# Reading a minibinder's interface with a DUF5659 protein

The target is a DUF5659 domain-containing protein from Candidatus Uhrbacteria, and the sequence used here may be a single domain of it.

Target: MSMTNRLDPDSFWRTSDLSLSALVLLYRPLEAIEKQPDQRKADFLYAHDAELDDLVERFWRGEVRVDPRQYFTALREIKARLYEN

Starting design: MSERVRIYKNVLRIIYQSDDLELILEMLEFLREEIRKAIEEVEDEDEREELSELYNEVDGAIKEYRRLIAAQ

This is the structural model for those sequences.
Amino acid sequence: MSMTNRLDPDSFWRTSDLSLSALVLLYRPLEAIEKQPDQRKADFLYAHDAELDDLVERFWRGEVRVDPRQYFTALREIKARLYEN
Amino acid sequence: MSERVRIYKNVLRIIYQSDDLELILEMLEFLREEIRKAIEEVEDEDEREELSELYNEVDGAIKEYRRLIAAQ
């Protein structure tokens, strides 16, 4: 078993895009938001594994099917999390 | 095509999976505002043009869905 596949907190996938982050939020919890002082952008961090890679690939191919209402709820949650500080 | 525009187009595919006209409209309005913000922030002229075209597409869709809802 690779140590990197078990409880490795430094193994994160990240995105600065709200829409892609909201998609991933439907499948796993948001682990962290990292804001850069000079960029006014945030990175959303999620646990990284092969299932996430597959989801992201399907998204790029336009093949993702999710409940639109759940997705919109996730979009609003991501925006709300940004404005909490 | 810029990565951001490709992401937004894939979001549109998710939006159009709904059969709820009012949800579609609400999601389109959300997306239009995100595109508007991106237009203000982008520095690349070609990307700004792509975003403006997408903005107009989404704006037109919003008007059409408003008409459909009003006709119910």
């Amino acid at each position: 078993m690779s140590m990197t596949n078990r409880l490795d907190p430094d193994s994160f996938w990240r995105t600065s895009d709200l829409s892609l982050s909201a998609l991933v939020l439907l499948y796993r919890p948001l682990e962290a938001i990292e804001k850069q002082p000079d960029q006014r952008k945030a990175d959303f961090l999620y646990a990284h594994d092969a299932e996430l890679d597959d989801l992201v690939e399907r998204f790029w191919r336009g093949e993702v099917r999710v409940d639109p209402r759940q997705y919109f709820t996730a979009l609003r949650e991501i925006k709300a999390r940004l404005y909490e500080n | 095509m810029s990565e951001r525009v490709r992401i937004y187009k894939n979001v549109l595919r998710i939006i159009y999976q709904s059969d709820d006209l009012e949800l579609i409209l609400e999601m389109l309005e959300f997306l239009r505002e995100e595109i508007r913000k991106a237009i203000e922030e982008v520095e690349d002229e070609d990307e700004r043009e792509e975003l403006s075209e997408l903005y107009n597409e989404v704006d037109g869709a919003i008007k059409e869905y408003r008409r459909l809802i009003a006709a119910q």

All the structures here are computed, and every outcome is a forecast of how binding changes, with no measurement behind it.

The starting design is a helical minibinder of 72 residues that lays two helices against the target. On helix 1, the binder's E3, R6 and I7 gather around the target's W60, while N10, V11, R13 and I14 continue along a surface formed by the target's F59, G62, V66 and Y71. In the following loop, the binder's S18 rests on the target's P68, and D20 forms a salt bridge with the target's R69.

Helix 2 brings the binder's L23, E26, M27 and F30 around the target's F72, and E34 pairs with the target's K79. Like charges meet at the edges, with the binder's R4 near the target's K41 and its K37 near the target's K79.

Every substitution is made in the binder. Each design is built from, and compared with, the best one so far, called the working design.

## Along the two contact helices

What does L23A, near the beginning of helix 2, do to the starting design?

Prediction: affinity falls sharply. Leucine lies against the target's P68, R69 and F72, whereas the alanine design cannot be placed on the target with any confidence. A methyl group probably leaves too much of that space empty, although there is no reliable pose to confirm it.

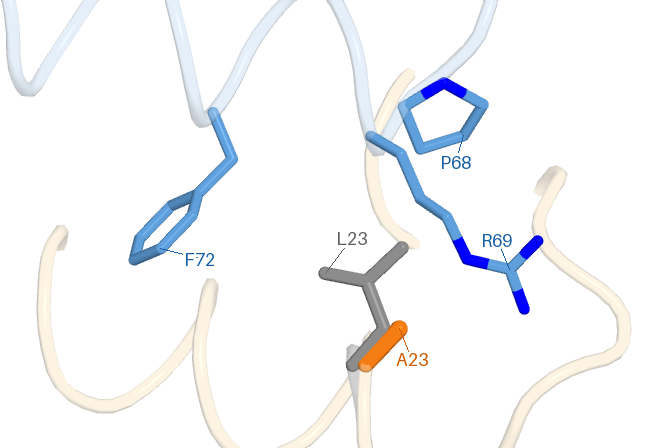
L23A beside the target's P68, R69 and F72, with the old side chain in gray, the new one in orange and target residues in blue. Here and below, any dashes link polar atoms that lie close in one sampled model; a bond that most other predictions lack is treated as absent in the text.

How does N10R, in the middle of helix 1, compare?

Prediction: affinity falls. Asparagine sits against the target's F59 and hydrogen bonds to its backbone. Arginine does both and also reaches the backbone of the target's W60. The extra bond may not repay the cost of restraining a long, charged side chain and drawing it out of water.

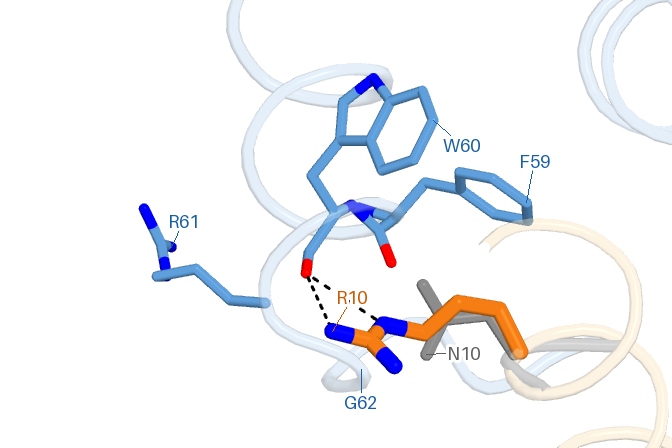
N10R with the target's F59, W60, R61 and G62.

What if N10R comes together with E53D, on helix 3?

Prediction: again, affinity falls. Arginine makes the same backbone bonds to the target's F59 and W60, and neither acid at position 53 has a lasting contact with the target. The binder's R4 is no longer close to the target's K41, but the design still loses ground, much as it does with N10R alone.

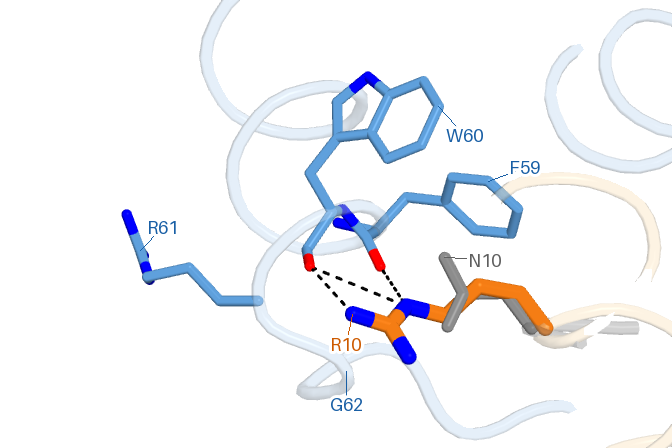
N10R, in the design that also carries E53D, near the target's F59, W60, R61 and G62.

On helix 2, what follows from F30L?

Prediction: a fall in affinity. Phenylalanine spans the target's F72, L75 and K79, while leucine retains F72 and L75 but no longer meets K79. The broad ring seems better able to cover this patch, including the hydrocarbon stem of the lysine. The like-charge encounter between the binder's R4 and the target's K41 disappears here too, without making up the difference.

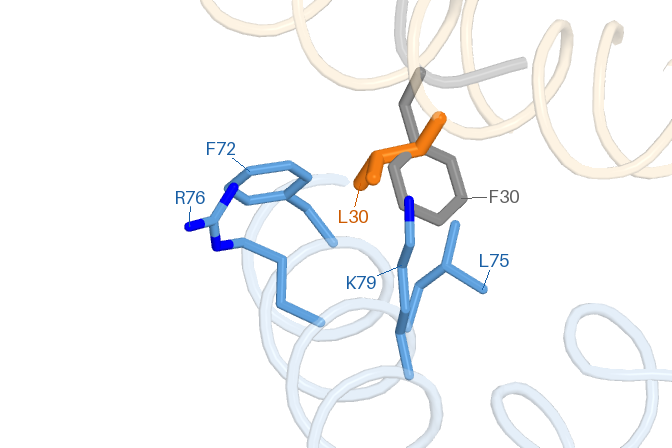
F30L among the target's F72, L75, R76 and K79.

A turn earlier on that helix, how does E26Y fare?

Prediction: affinity drops steeply. Glutamate lies against the target's F72, where an aromatic neighbour might seem a natural match, yet the tyrosine design yields no trustworthy pose. Losing a negative charge near the target's R76 is one possible cause.

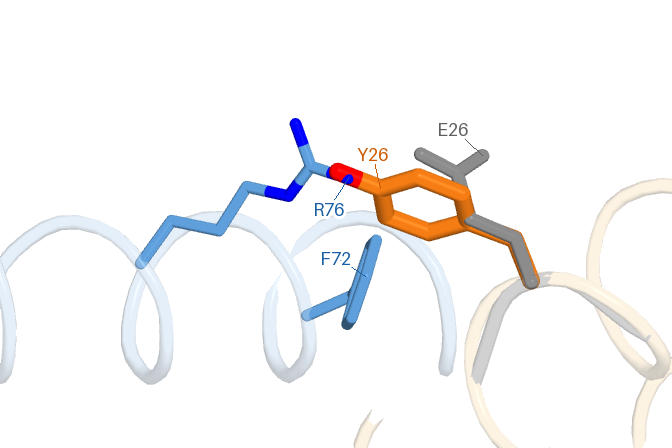
E26Y laid onto the earlier design's pose, beside the target's F72 and R76.

## Helix 1 beside the target's W60 and G62

Near the start of helix 1, what comes of R6H?

Prediction: affinity rises substantially. Arginine and histidine both lean on the target's W60 and hydrogen bond to its backbone, so the contacts alone do not explain the gain. Histidine may do the same job more cheaply, with a compact ring, fewer rotatable bonds and usually no charge. R6H joins the working design.

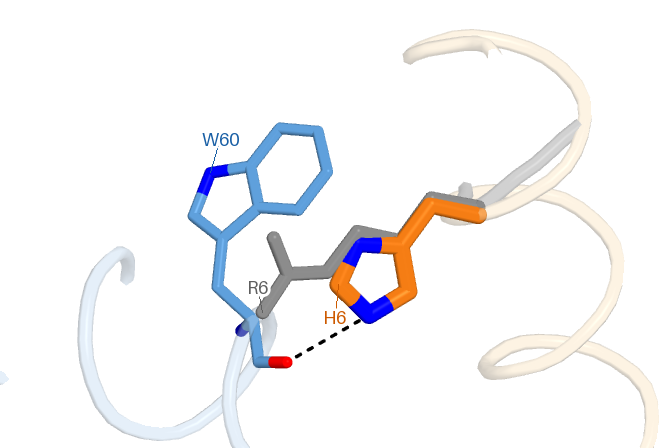
R6H next to the target's W60.

Two turns along, what is the effect of R13F?

Prediction: there is a large fall in affinity. Both side chains rest on the target's G62, and the binder's Q17 even acquires a hydrogen bond to the backbone of the target's V66. Glycine offers no side chain for a ring to nestle against, so this loop may suit a residue with a water-loving tip.

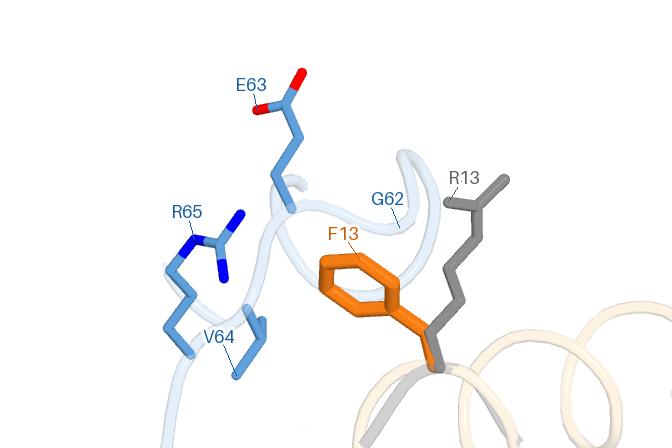
R13F beside the target's G62, E63, V64 and R65.

And what about R13M at the same position?

Prediction: affinity falls, though less than with phenylalanine. Methionine also keeps the contact with the target's G62, and its flexible chain more closely resembles arginine's. Both replacements remove a positive charge near the target's E63, which could account for their shared direction, although no salt bridge is seen there.

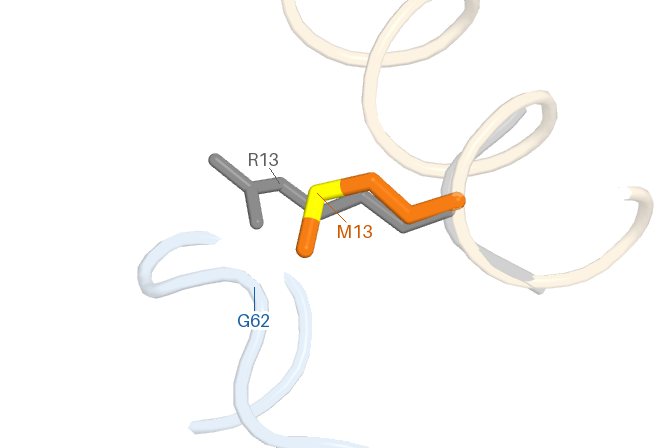
R13M against the target's G62.

## Position 7 and the start of helix 2

What happens when I7V on helix 1 is combined with L23G on helix 2?

Prediction: affinity falls a long way. Valine stays on the target's F59 and W60 but loses isoleucine's contact with the target's D17. Glycine gives up leucine's hold on the target's P68, R69 and F72, and it also tends to destabilize helices. This design cannot tell us how the loss divides between them.

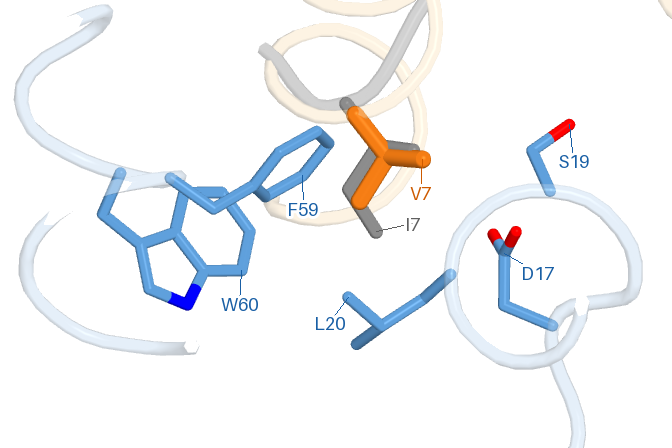
I7V, in the design that also carries L23G, with the target's D17, S19, L20, F59 and W60.

How does I7V behave by itself?

Prediction: the fall in affinity is still large. Removing a single methylene group again breaks contact with the target's D17, and the salt bridge from the binder's E34 to the target's K79 is lost as well. Valine seems to stop short of the aspartate while offering no polar group in exchange.

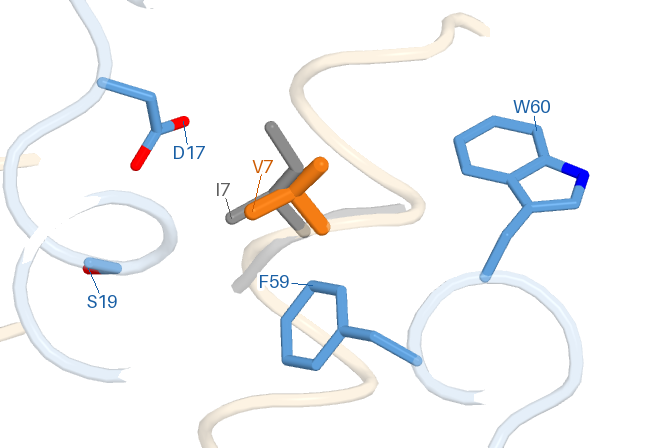
I7V with the target's D17, S19, F59 and W60.

With histidine now at position 6, what does L23A do?

Prediction: affinity falls sharply once more. This time there is a pose to inspect, and alanine only grazes the target's R69, leaving P68 and F72 out of reach. A new hydrogen bond from the binder's Q17 to the backbone of the target's V66 does not compensate. This supports the idea that leucine's bulk is useful here.

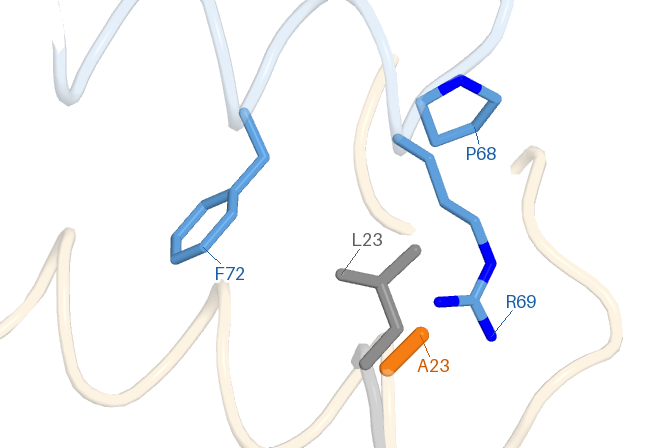
L23A in the histidine-bearing design, near the target's P68, R69 and F72.

And E26Y, in that same background?

Prediction: a steep fall in affinity. Tyrosine lies against the target's F72 just as glutamate does, so the ring finds no new partner. The contacts leave the loss unexplained, though both E26Y designs are consistent with a preference for an acid near the target's R76.

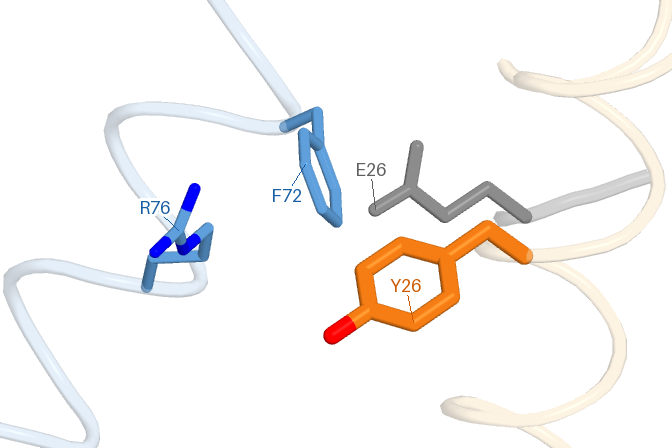
E26Y beside the target's F72 and R76.

## The two ends of helix 1

Where helix 1 runs into the loop, what does Q17S bring?

Prediction: affinity rises. In the working design, glutamine hydrogen bonds to the backbone of the target's V64, whereas serine merely brushes the target's V66 and P68. Meanwhile the binder's I14 gains contact with the target's P68, and its F30 with the target's L18. A smaller side chain may let the helices settle more snugly, which could outweigh the lost bond. Q17S is carried forward.

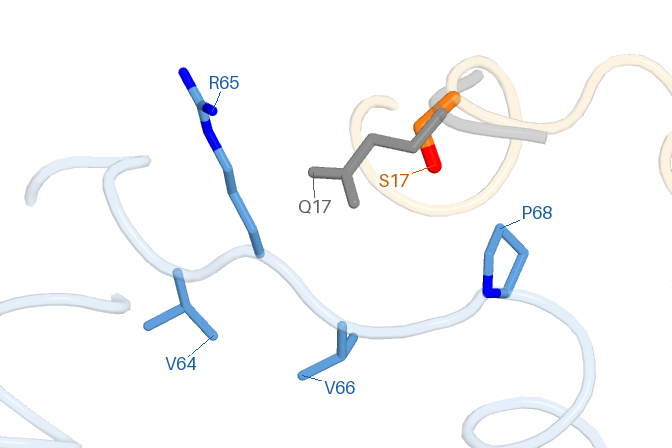
Q17S with the target's V64, R65, V66 and P68.

At the other end of the helix, how do R4K and I7S do together?

Prediction: affinity goes up. Arginine at position 4 only skims the target's D17, and lysine makes no lasting contact. Serine at position 7 stays against the target's F59 and W60 and hydrogen bonds to D17, although the binder's F30 slips away from the target's L18.

A hydroxyl is a good partner for a carboxylate, which could explain why this design gains where the valine designs lose. Neither substitution is tested alone, however, so the credit belongs to the pair. Both enter the working design.

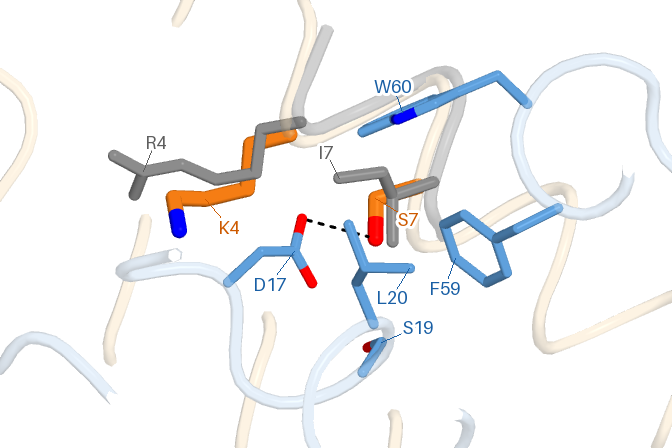
I7S and R4K, with the target's D17, S19, L20, F59 and W60.

## Around the target's F59, K79 and P68

Back in the middle of helix 1, what does N10I change?

Prediction: affinity holds about level. Isoleucine gives up asparagine's hydrogen bond to the backbone of the target's F59 but lies against both F59 and W60. The binder's R13 also picks up a bond to the backbone of the target's G62. These changes may roughly cancel, suggesting that position 10 accepts a compact side chain, polar or not, more readily than arginine. The working design keeps asparagine.

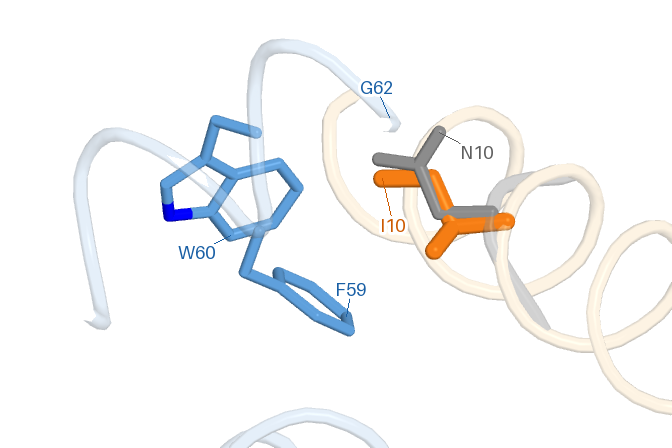
N10I beside the target's F59, W60 and G62.

Far along helix 2, what is the result of E34N?

Prediction: affinity is essentially unchanged. Glutamate rests against the target's K79 and forms a salt bridge with it, while asparagine offers the lysine a hydrogen bond. Water weakens charge pairs at the edge of an interface, so a neutral partner may serve about as well. Glutamate stays.

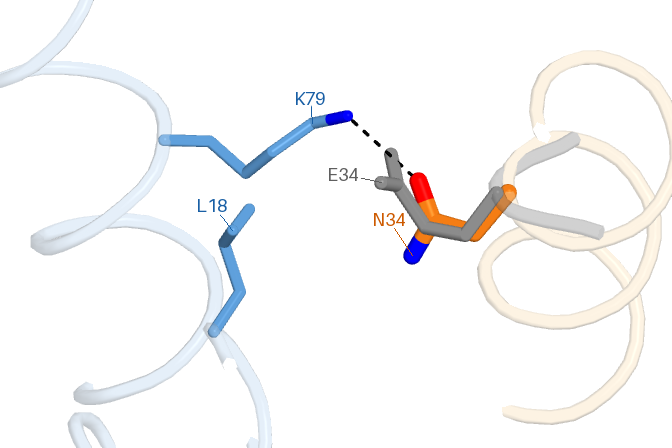
E34N with the target's L18 and K79.

Returning to position 17, what does S17A do?

Prediction: affinity scarcely moves. Serine lightly touches the target's V66 and P68, and alanine just reaches P68. The hydroxyl appears to add little, which fits the idea that small size is what helps at this position. The working design retains serine.

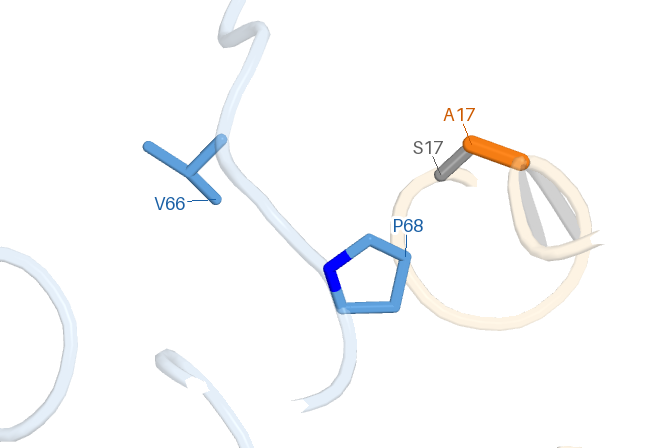
S17A near the target's V66 and P68.

What happens with H6M and I14K, both on helix 1?

Prediction: affinity falls heavily. Methionine still lies on the target's W60 but cannot make histidine's side-chain hydrogen bond to the backbone. Lysine keeps isoleucine's contacts with the target's V66 and Y71, loses P68, and brings a charge into a largely nonpolar patch. The binder's R13 also parts from the target's G62, and its M27 from P68. Either substitution could be costly, and their effects cannot be separated.

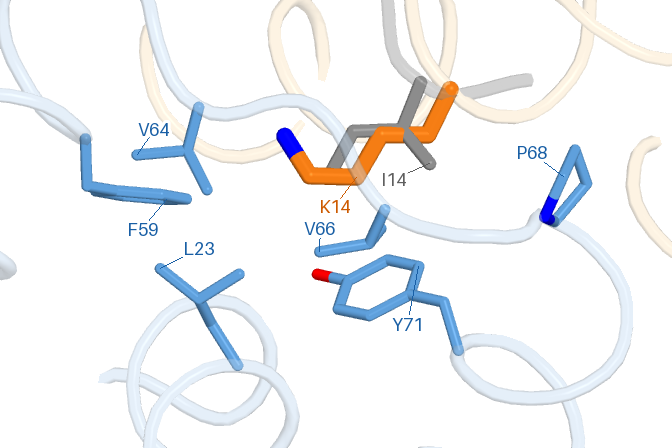
I14K, in the design that also carries H6M, with the target's F59, V64, V66, P68 and Y71.

## What the target wants from a binder

The best design carries R4K, R6H, I7S and Q17S. Its predicted affinity is far above that of the starting design, and its interface is modelled with confidence.

Final design: MSEKVHSYKNVLRIIYSSDDLELILEMLEFLREEIRKAIEEVEDEDEREELSELYNEVDGAIKEYRRLIAAQ

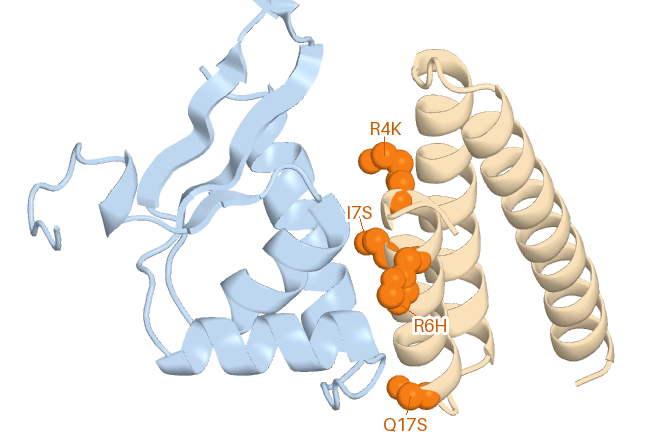
The whole final complex, with the target in pale blue, the binder in pale orange and the side chains that differ from the start as orange spheres.

On helix 1, the predictions favor histidine at position 6, where it both lies on the target's W60 and bonds to its backbone. Position 7 seems to need a way to engage the target's D17, through isoleucine's reach or, in the best design alongside K4, serine's hydroxyl. Position 10 takes asparagine or isoleucine, position 13 does best with arginine, and position 17 favors something small. The binder's I14 covers the target's V66, P68 and Y71, though its importance is never tested alone.

On helix 2, the predictions favor substantial hydrophobic side chains, with L23 against the target's P68 and R69, and F30 across the target's F72, L75 and K79. Glutamate suits position 26, where it forms a salt bridge with the target's R76 in the best design. At position 34, glutamate and asparagine serve about equally beside the target's K79.

The predictions argue against shrinking L23 or F30, and against valine at 7, arginine at 10, phenylalanine or methionine at 13, tyrosine at 26, and H6M combined with I14K. Across these designs, an added hydrogen bond or aromatic ring is no guarantee of a gain, and predicted affinity seems to depend more on how well each side chain's size and polarity match the surface it faces.